The target is a sulfurtransferase from Gammaproteobacteria.

Target sequence: MLAELARDEDGFLINRNQWSEGVAEAMALEDGLTLTASHWDIIYFMQAYYDEFNHQPNARLFARAIKKKLGAEKGASIYLYKLFPDGPLKYANKYAGLPIPPSCI

Starting nanobody, numbered sequentially rather than by an antibody scheme: QVQLVESGGGLVQAGDSLRLSCAASGRNLFFLKMGWFRQAPGKERERVASIRFFEEKQDYADSVKGRFTISRDNAKRTLYLQMNTLKPEDTAVYYCAAERGNPGYYWGQGTQVTVSS

Here is the predicted structure of the unmutated complex.
């Protein structure tokens, strides 16, 4: 599945048109992560944010947007890092099939 | 398979109010731009109102401005349309919709609103 997809050196999908939930799950599994319903809420949130604003937030704005729209618990650093241990903004975008955020380069 | 369910339609008199509800059951649907459309007999489906998730910007058709209010309840994953000062020309089947990507919509089954003189 992943072997036939164009990906950058960090494993991010180059062509968003090739994204699917199955691709996201495969990318996460490659990183040692099994995507739960809670992960999917954050991944879909990131996709909707990108679709509405045509850019990505920085990590602080991302957490604040989640807090405002999904509640204070879900916007807390401890909650987000539990879901995405290596960086919530970076990996939510990776599994959303979106570009690596500029603040994560 | 329908993931949007409208309710609250009915038969009312001109000048009355109705509140339509739309329950969104899809995990990813409620984050989308959502709206209400209507279709009167013999006419094309037209947009009535829409609301964005993040900016919460509301847009209305000119024919309903000042009379209709779109809103959402994130906890209940429910979209509303408050329809005040109803007129016979508001008679139509009202559809809840969620906009997804390249011009596509998820549609509900519709709820009939009939406004008699």
């Amino acid at each position: 599945m992943l072997a036939e997809l164009a990906r950058d050196e960090d494993g991010f999908l180059i062509n968003r048109n090739q994204w699917s939930e199955g691709v996201a799950e495969a990318m996460a599994l490659e990183d040692g992560l099994t995507l739960t319903a809670s992960h999917w809420d954050i991944i879909y949130f990131m996709q909707a944010y990108y679709d509405e604003f045509n850019h990505q937030p920085n990590a602080r704005l991302f957490a604040r947007a989640i807090k405002k729209k999904l509640g204070a618990e879900k916007g807390a650093s401890i909650y987000l890092y539990k879901l995405f241990p290596d960086g919530p903004l970076k990996y939510a975008n990776k599994y959303a099939g979106l570009p690596i955020p500029p603040s994560c380069i | 398979q329908v993931q949007l369910v409208e309710s609250g339609g009915g038969l009312v008199q001109a000048g009355d109010s109705l509140r339509l509800s739309c329950a969104a059951s899809g995990r990813n649907l409620f984050f989308l731009k959502m709206g209400w459309f209507r279709q009167a007999p013999g006419k094309e489906r037209e947009r009535v109102a829409s609301i964005r998730f993040f900016e919460e910007k509301q847009d209305y058709a000119d024919s309903v401005k000042g009379r209709f209010t779109i809103s959402r309840d994130n906890a209940k994953r429910t979209l509303y349309l408050q329809m005040n000062t109803l007129k016979p020309e508001d008679t139509a089947v009202y559809y809840c919709a969620a906009e997804r990507g390249n011009p596509g919509y998820y549609w509900g089954q519709g709820t009939q609103v009939t406004v008699s003189s």

All structures and outcomes described here are computed predictions, and none has been checked by experiment.

The first round applies p.Arg27Tyr/p.Asn28His/p.Arg52Val/p.Phe53Arg to the binder. In CDR1, Arg27 forms a salt bridge with target Asp41 and, like Asn28, lies against target Tyr44. In CDR2, Arg52 touches target Glu52, and Phe53 meets target Phe45 and Lys69. The variant scores far below the starting design, which remains the running best. It cannot be placed reliably on the target; losing both a charge pair and an aromatic contact may be responsible.

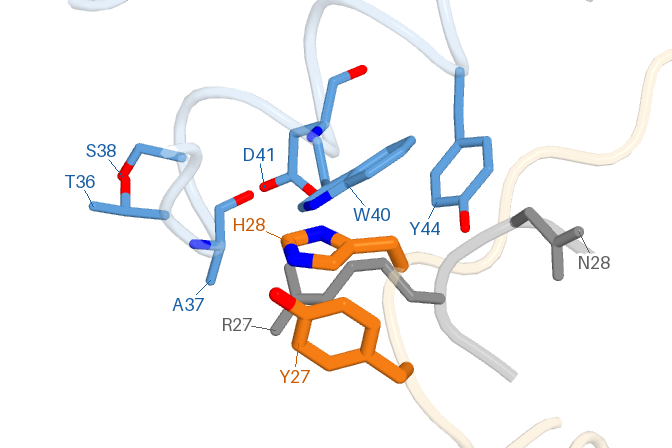
Substitutions p.Arg27Tyr/p.Asn28His, overlaid on the earlier pose near target Ala37, Asp41 and Tyr44, with old side chains gray, new ones orange and target residues blue. Dashes in these pictures mark polar contacts in a single prediction; the text goes by what most predictions agree on, which may be fewer bonds.

Round 2 introduces p.Phe31Lys/p.Phe54Ile. Binder Phe31 rests on target Tyr44, Phe45 and Leu70, while binder Phe54 lies among target Phe45, Ala48, Tyr49 and Phe53. This design is predicted to bind much worse, and its position is uncertain. A charged lysine plausibly suits the hydrophobic patch poorly, although the pair does not separate the effects of its substitutions.

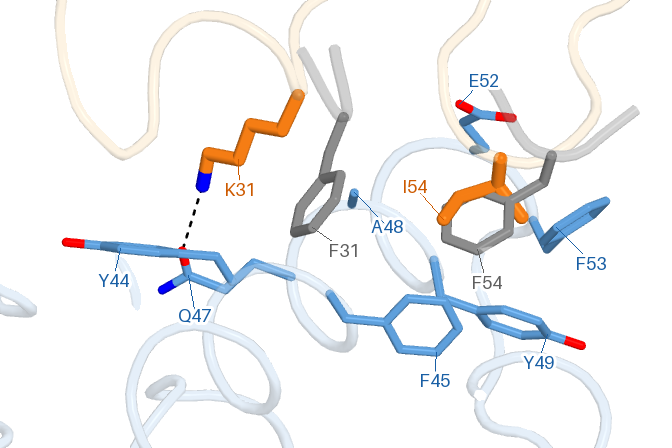
Substitutions p.Phe31Lys/p.Phe54Ile with target Tyr44, Phe45, Tyr49 and Phe53.

In round 3, p.Arg27Ile/p.Asn28Asp/p.Phe31Trp/p.Phe54Tyr alters the same phenylalanines, along with the other CDR1 residues on target Tyr44. The result is a far poorer predicted binder with no dependable pose. The larger rings may fit badly, and the more negative CDR1 may be unwelcome near target Asp41.

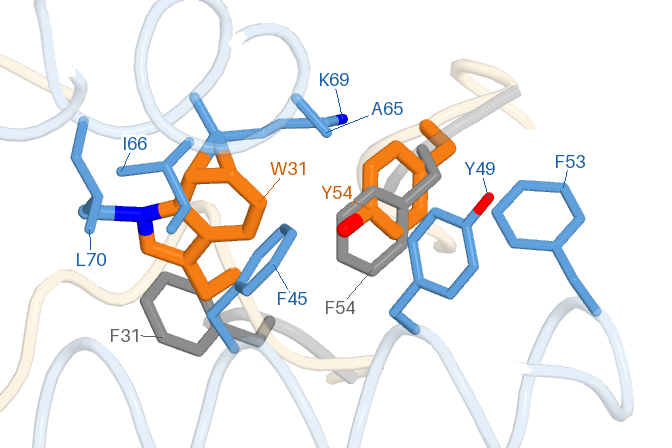
Substitutions p.Phe31Trp/p.Phe54Tyr with target Phe45, Tyr49, Lys69 and Leu70.

Round 4 combines p.Arg27Asp/p.Phe31Gln/p.Phe53Leu/p.Phe54Tyr, replacing the partner of target Asp41 and the binder phenylalanines surrounding target Phe45. It scores far below the running best. No clear binding mode emerges, but a reversed charge at binder position 27 and a polar amide at 31 are both possible causes.

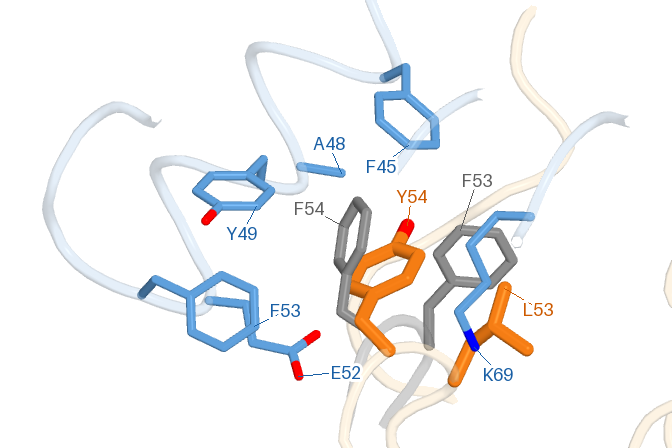
Substitutions p.Phe53Leu/p.Phe54Tyr, overlaid on the earlier pose near target Phe45, Tyr49 and Lys69.

Round 5 brings p.Arg27Met/p.Phe31Leu/p.Phe53Trp/p.Glu55Trp. Besides residues touching target Asp41, Tyr44 and Phe45, this changes binder Glu55, which contacts target Phe53 and has a backbone hydrogen bond with the similarly charged target Glu52. Predicted binding is much worse, and the complex is poorly defined. Any relief of charge repulsion may be outweighed by the bulky tryptophans or the missing salt bridge.

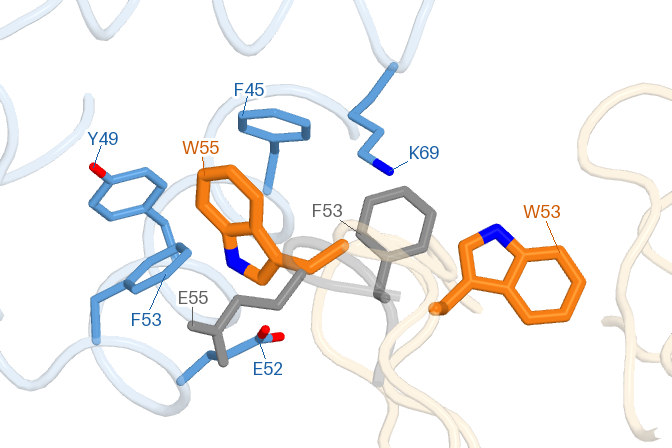
Substitutions p.Phe53Trp/p.Glu55Trp, overlaid on the earlier pose near target Phe45, Glu52 and Phe53.

In round 6, p.Arg52His/p.Phe54Asp replaces the arginine beside target Glu52 and the ring among target Phe45, Tyr49 and Phe53. The variant is a much poorer predicted binder and finds no reliable placement. A carboxylate would probably be costly to bury among these aromatic residues.

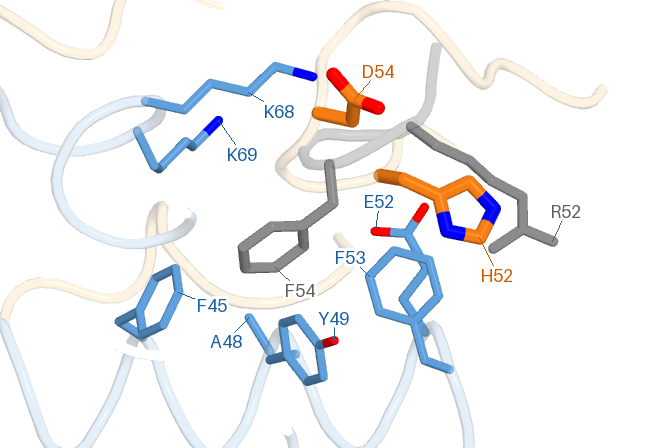
Substitutions p.Arg52His/p.Phe54Asp with target Phe45, Tyr49, Glu52 and Phe53.

Round 7 applies p.Arg27Gln/p.Arg52Tyr/p.Phe54Arg/p.Glu55His, affecting the salt bridge to target Asp41 and the CDR2 residues around target Glu52. The design scores far below the running best. Without a trustworthy pose the cause is uncertain, though binder position 54 again receives a charge in hydrophobic surroundings.

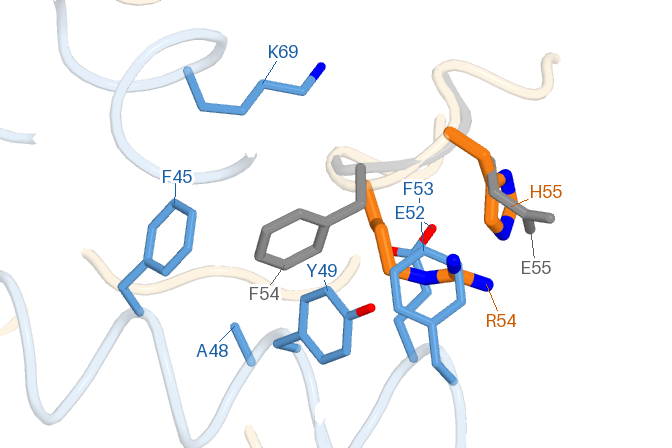
Substitutions p.Phe54Arg/p.Glu55His, overlaid on the earlier pose near target Tyr49, Glu52 and Phe53.

Round 8 makes the substitution p.Asn28Trp, where the binder's asparagine lies against target Tyr44. The variant is predicted to bind better and becomes the running best. Tryptophan touches the same tyrosine and gains no new partner, so the benefit may come from its broader surface against that ring.

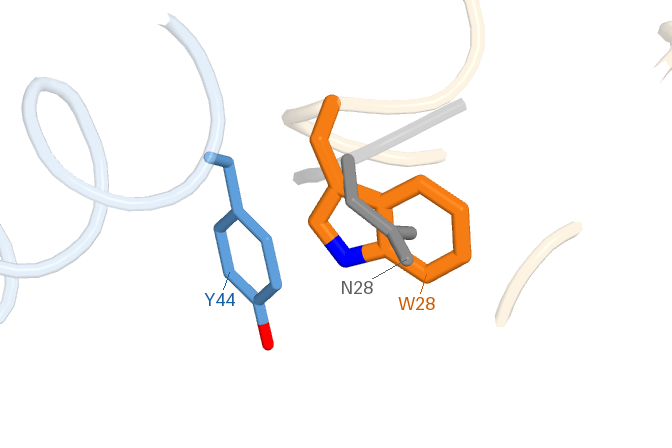
Substitution p.Asn28Trp with target Tyr44.

Round 9 introduces p.Trp28Asn/p.Phe31Ile/p.Phe54Ile/p.Gly101Asp. It reverts the tryptophan on target Tyr44, replaces two rings that meet target Phe45, and changes a CDR3 glycine with no stable contact. This design scores far above the running best and takes its place.

Binder Ile31 now sits against target Asp41, Tyr44, Phe45 and Leu70, and Ile54 retains the hydrophobic neighbours of the ring it replaces. Binder Asp101 forms a salt bridge with target Arg16, despite lying near target Asp51. In CDR1, Asn28 only grazes the surface, but Arg27 pairs with target Glu25, and Leu29 and Leu32 reach target Tyr44. The smaller, branched side chains may let the binder settle differently, although this round isolates no substitution. Since Ile54 is tolerated here, Lys31 becomes the likelier cause of the loss in round 2.

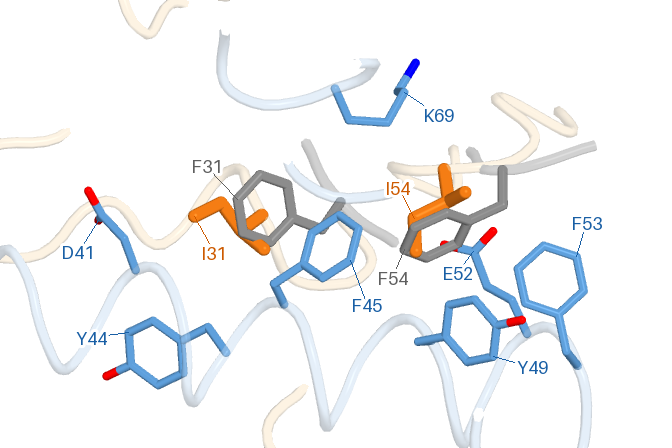
Substitutions p.Phe31Ile/p.Phe54Ile with target Asp41, Tyr44, Phe45, Tyr49 and Phe53.

In round 10, p.Ile31Lys changes only the binder residue bordered by target Asp41, Tyr44, Phe45 and Leu70. The variant is predicted to bind far worse and has no well-defined pose. Although Asp41 offers an opposite charge, the site appears too hydrophobic for lysine.

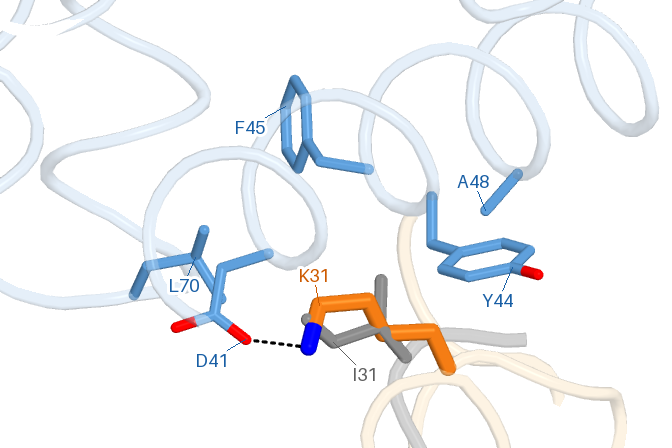
Substitution p.Ile31Lys with target Asp41, Tyr44, Phe45 and Leu70.

Round 11 applies p.Leu29Tyr/p.Asp101Ser to a leucine on target Tyr44 and the aspartate paired with target Arg16. It yields a much poorer predicted binder whose placement is unresolved. Serine cannot maintain the salt bridge and tyrosine may crowd CDR1; either could account for the loss.

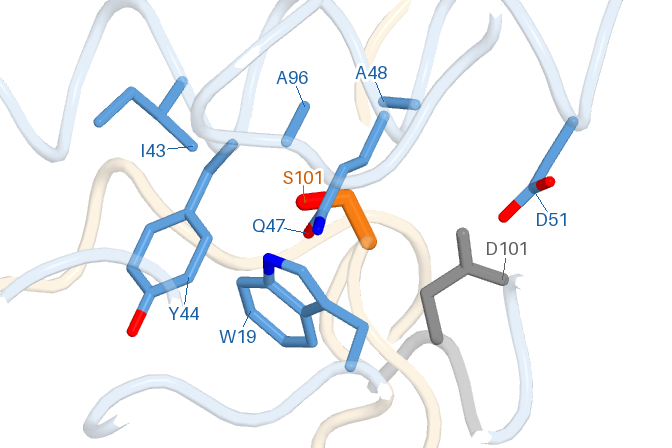
Substitution p.Asp101Ser, overlaid on the earlier pose near target Trp19, Gln47 and Asp51.

Round 12 combines p.Ile31Ala/p.Asn102Ser, shortening the isoleucine against target Tyr44 and Phe45 and an asparagine that touches target Asn17. The design scores far below the running best, with no convincing pose. Alanine probably leaves the hydrophobic site underfilled, though the CDR3 substitution may contribute.

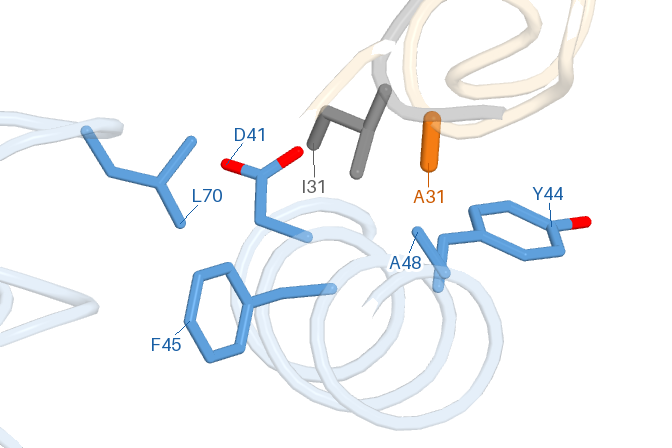
Substitution p.Ile31Ala with target Tyr44, Phe45 and Leu70.

In round 13, p.Leu32Ile exchanges another binder leucine on target Tyr44 for its isomer. Predicted binding is worse. Isoleucine still touches the tyrosine, so the contacts do not explain the result; branching nearer the backbone may suit the loop less well.

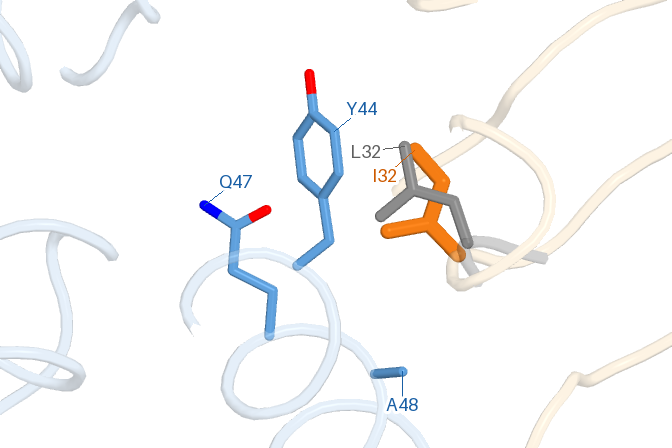
Substitution p.Leu32Ile with target Tyr44, Gln47 and Ala48.

Round 14 introduces p.Glu55Ser/p.Glu99Ile. Binder Glu55 touches target Phe53 and holds its charge near target Glu52, whereas binder Glu99 has no persistent contact. The variant is a better predicted binder and becomes the running best.

Binder Ser55 keeps the backbone hydrogen bond with target Glu52 and adds a side-chain one, while binder Phe53 and Ile54 lose their backbone bonds to that residue. In CDR3, Ile99 merely brushes target Asp51, but Arg100 gains contact with target Gln47 and Pro103 with target Arg16. Trading repulsion for a hydrogen bond is a plausible explanation, though either substitution could help by removing negative charge near this acidic stretch.

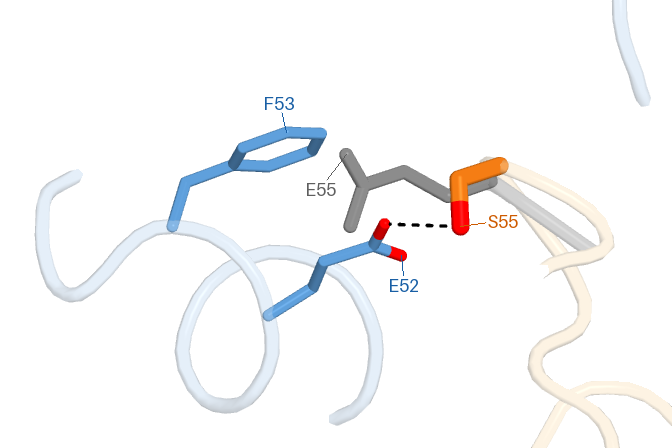
Substitution p.Glu55Ser with target Glu52 and Phe53.

Round 15 makes the substitutions p.Asn102Gly/p.Pro103Gly. Both binder residues lie against target Arg16 and Asn17; the asparagine also has a backbone hydrogen bond with Arg16, and the proline reaches target Trp19. The variant scores below the running best. Neither glycine holds a lasting contact, and new salt bridges, from binder Arg52 to target Asp51 and binder Asp101 to target Arg16, do not compensate. Lost packing and a more flexible loop are likely reasons.

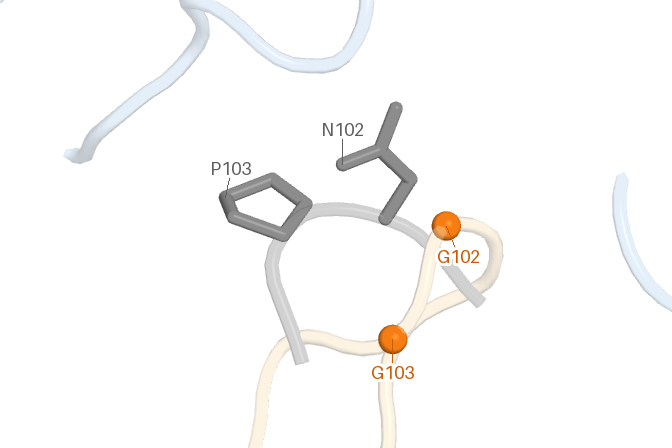
Substitutions p.Asn102Gly/p.Pro103Gly, with the old binder overlaid on the new pose and no target residue near enough to draw.

In round 16, p.Leu29Ile/p.Arg100Pro/p.Asp101Ile/p.Tyr106Leu changes a leucine on target Tyr44 and several CDR3 residues. Of these, Arg100 touches target Trp19 and Gln47, Asp101 has a backbone hydrogen bond with target Asp51, and Tyr106 hydrogen-bonds to target Glu21. The design is predicted to bind worse. Binder Ile29 stays on the tyrosine, but Pro100 and Ile101 make only marginal contact, Leu106 makes no consistent one, and Asn102 loses its bond to target Arg16. A loosened CDR3 is the probable cause.

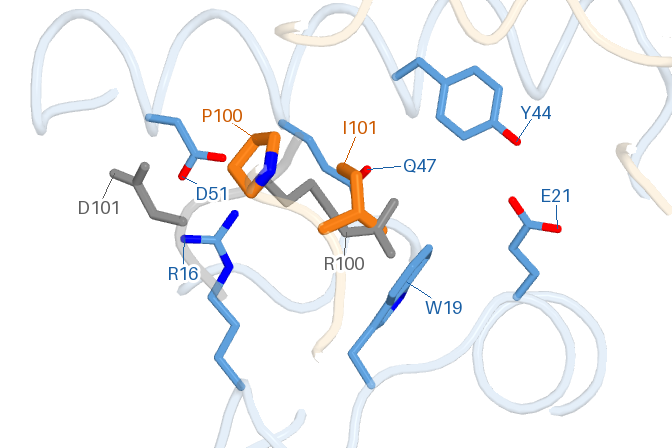
Substitutions p.Arg100Pro/p.Asp101Ile with target Arg16, Trp19, Gln47 and Asp51.

Round 17 applies p.Ile31Phe, restoring the original residue where isoleucine meets target Asp41, Tyr44, Phe45 and Leu70. The variant scores far below the running best. Phenylalanine has the same neighbours, but binder Arg27 leaves target Glu21, Glu25 and Trp40 and returns to Asp41. The larger ring thus seems to push CDR1 back toward its starting arrangement. This isolated reversion supports Ile31 as an important part of the gain in round 9.

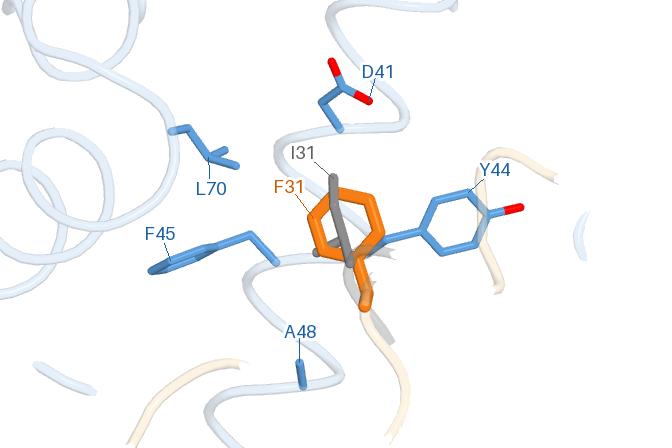
Substitution p.Ile31Phe with target Asp41, Tyr44, Phe45 and Leu70.

The best design overall is that of round 14, which carries p.Phe31Ile/p.Phe54Ile/p.Glu55Ser/p.Glu99Ile/p.Gly101Asp. It is predicted to bind far better than the starting nanobody, and its interface is modelled with confidence.

Final sequence: QVQLVESGGGLVQAGDSLRLSCAASGRNLFILKMGWFRQAPGKERERVASIRFISEKQDYADSVKGRFTISRDNAKRTLYLQMNTLKPEDTAVYYCAAIRDNPGYYWGQGTQVTVSS

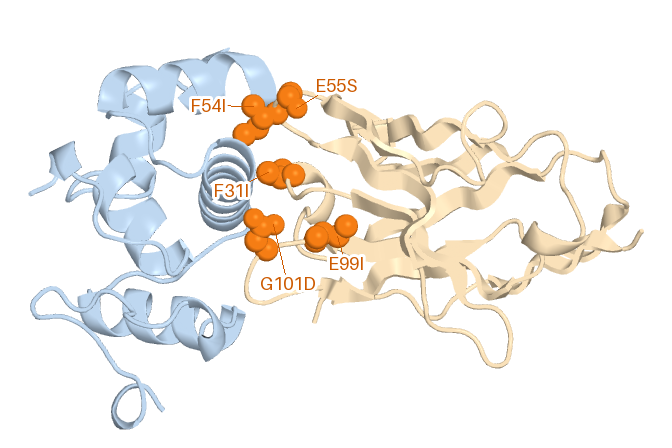
The whole final complex, with the target pale blue, the binder pale orange and side chains that differ from the start as orange spheres.

Against this target, the predictions favor a closely fitted hydrophobic centre on the helix bearing Tyr44 and Phe45. The clearest preference is for isoleucine at binder position 31, where phenylalanine and lysine each do far worse. Binder Leu29 and Leu32 cover target Tyr44, with leucine preferred to isoleucine at 32. Tryptophan at binder position 28 helps in the starting background but is absent from the best design. Binder Phe53 and Ile54 extend the nonpolar surface around target Phe45, although neither position is varied alone.

Around this centre, the predictions favor complementary polar groups: binder Arg27 with target Glu25, binder Glu56 with target Lys69, and a small, neutral hydrogen-bond donor at binder position 55 beside target Glu52. They also favor a CDR3 that keeps Arg100, Asp101, Asn102, Pro103 and Tyr106, spread over target Arg16, Asn17, Trp19, Glu21, Gln47 and Asp51. They disfavor charge or a bulky ring at binder position 31 and, on the weaker evidence of combined substitutions, a very small side chain there, charge at 54, and the removal of CDR3's contacting side chains.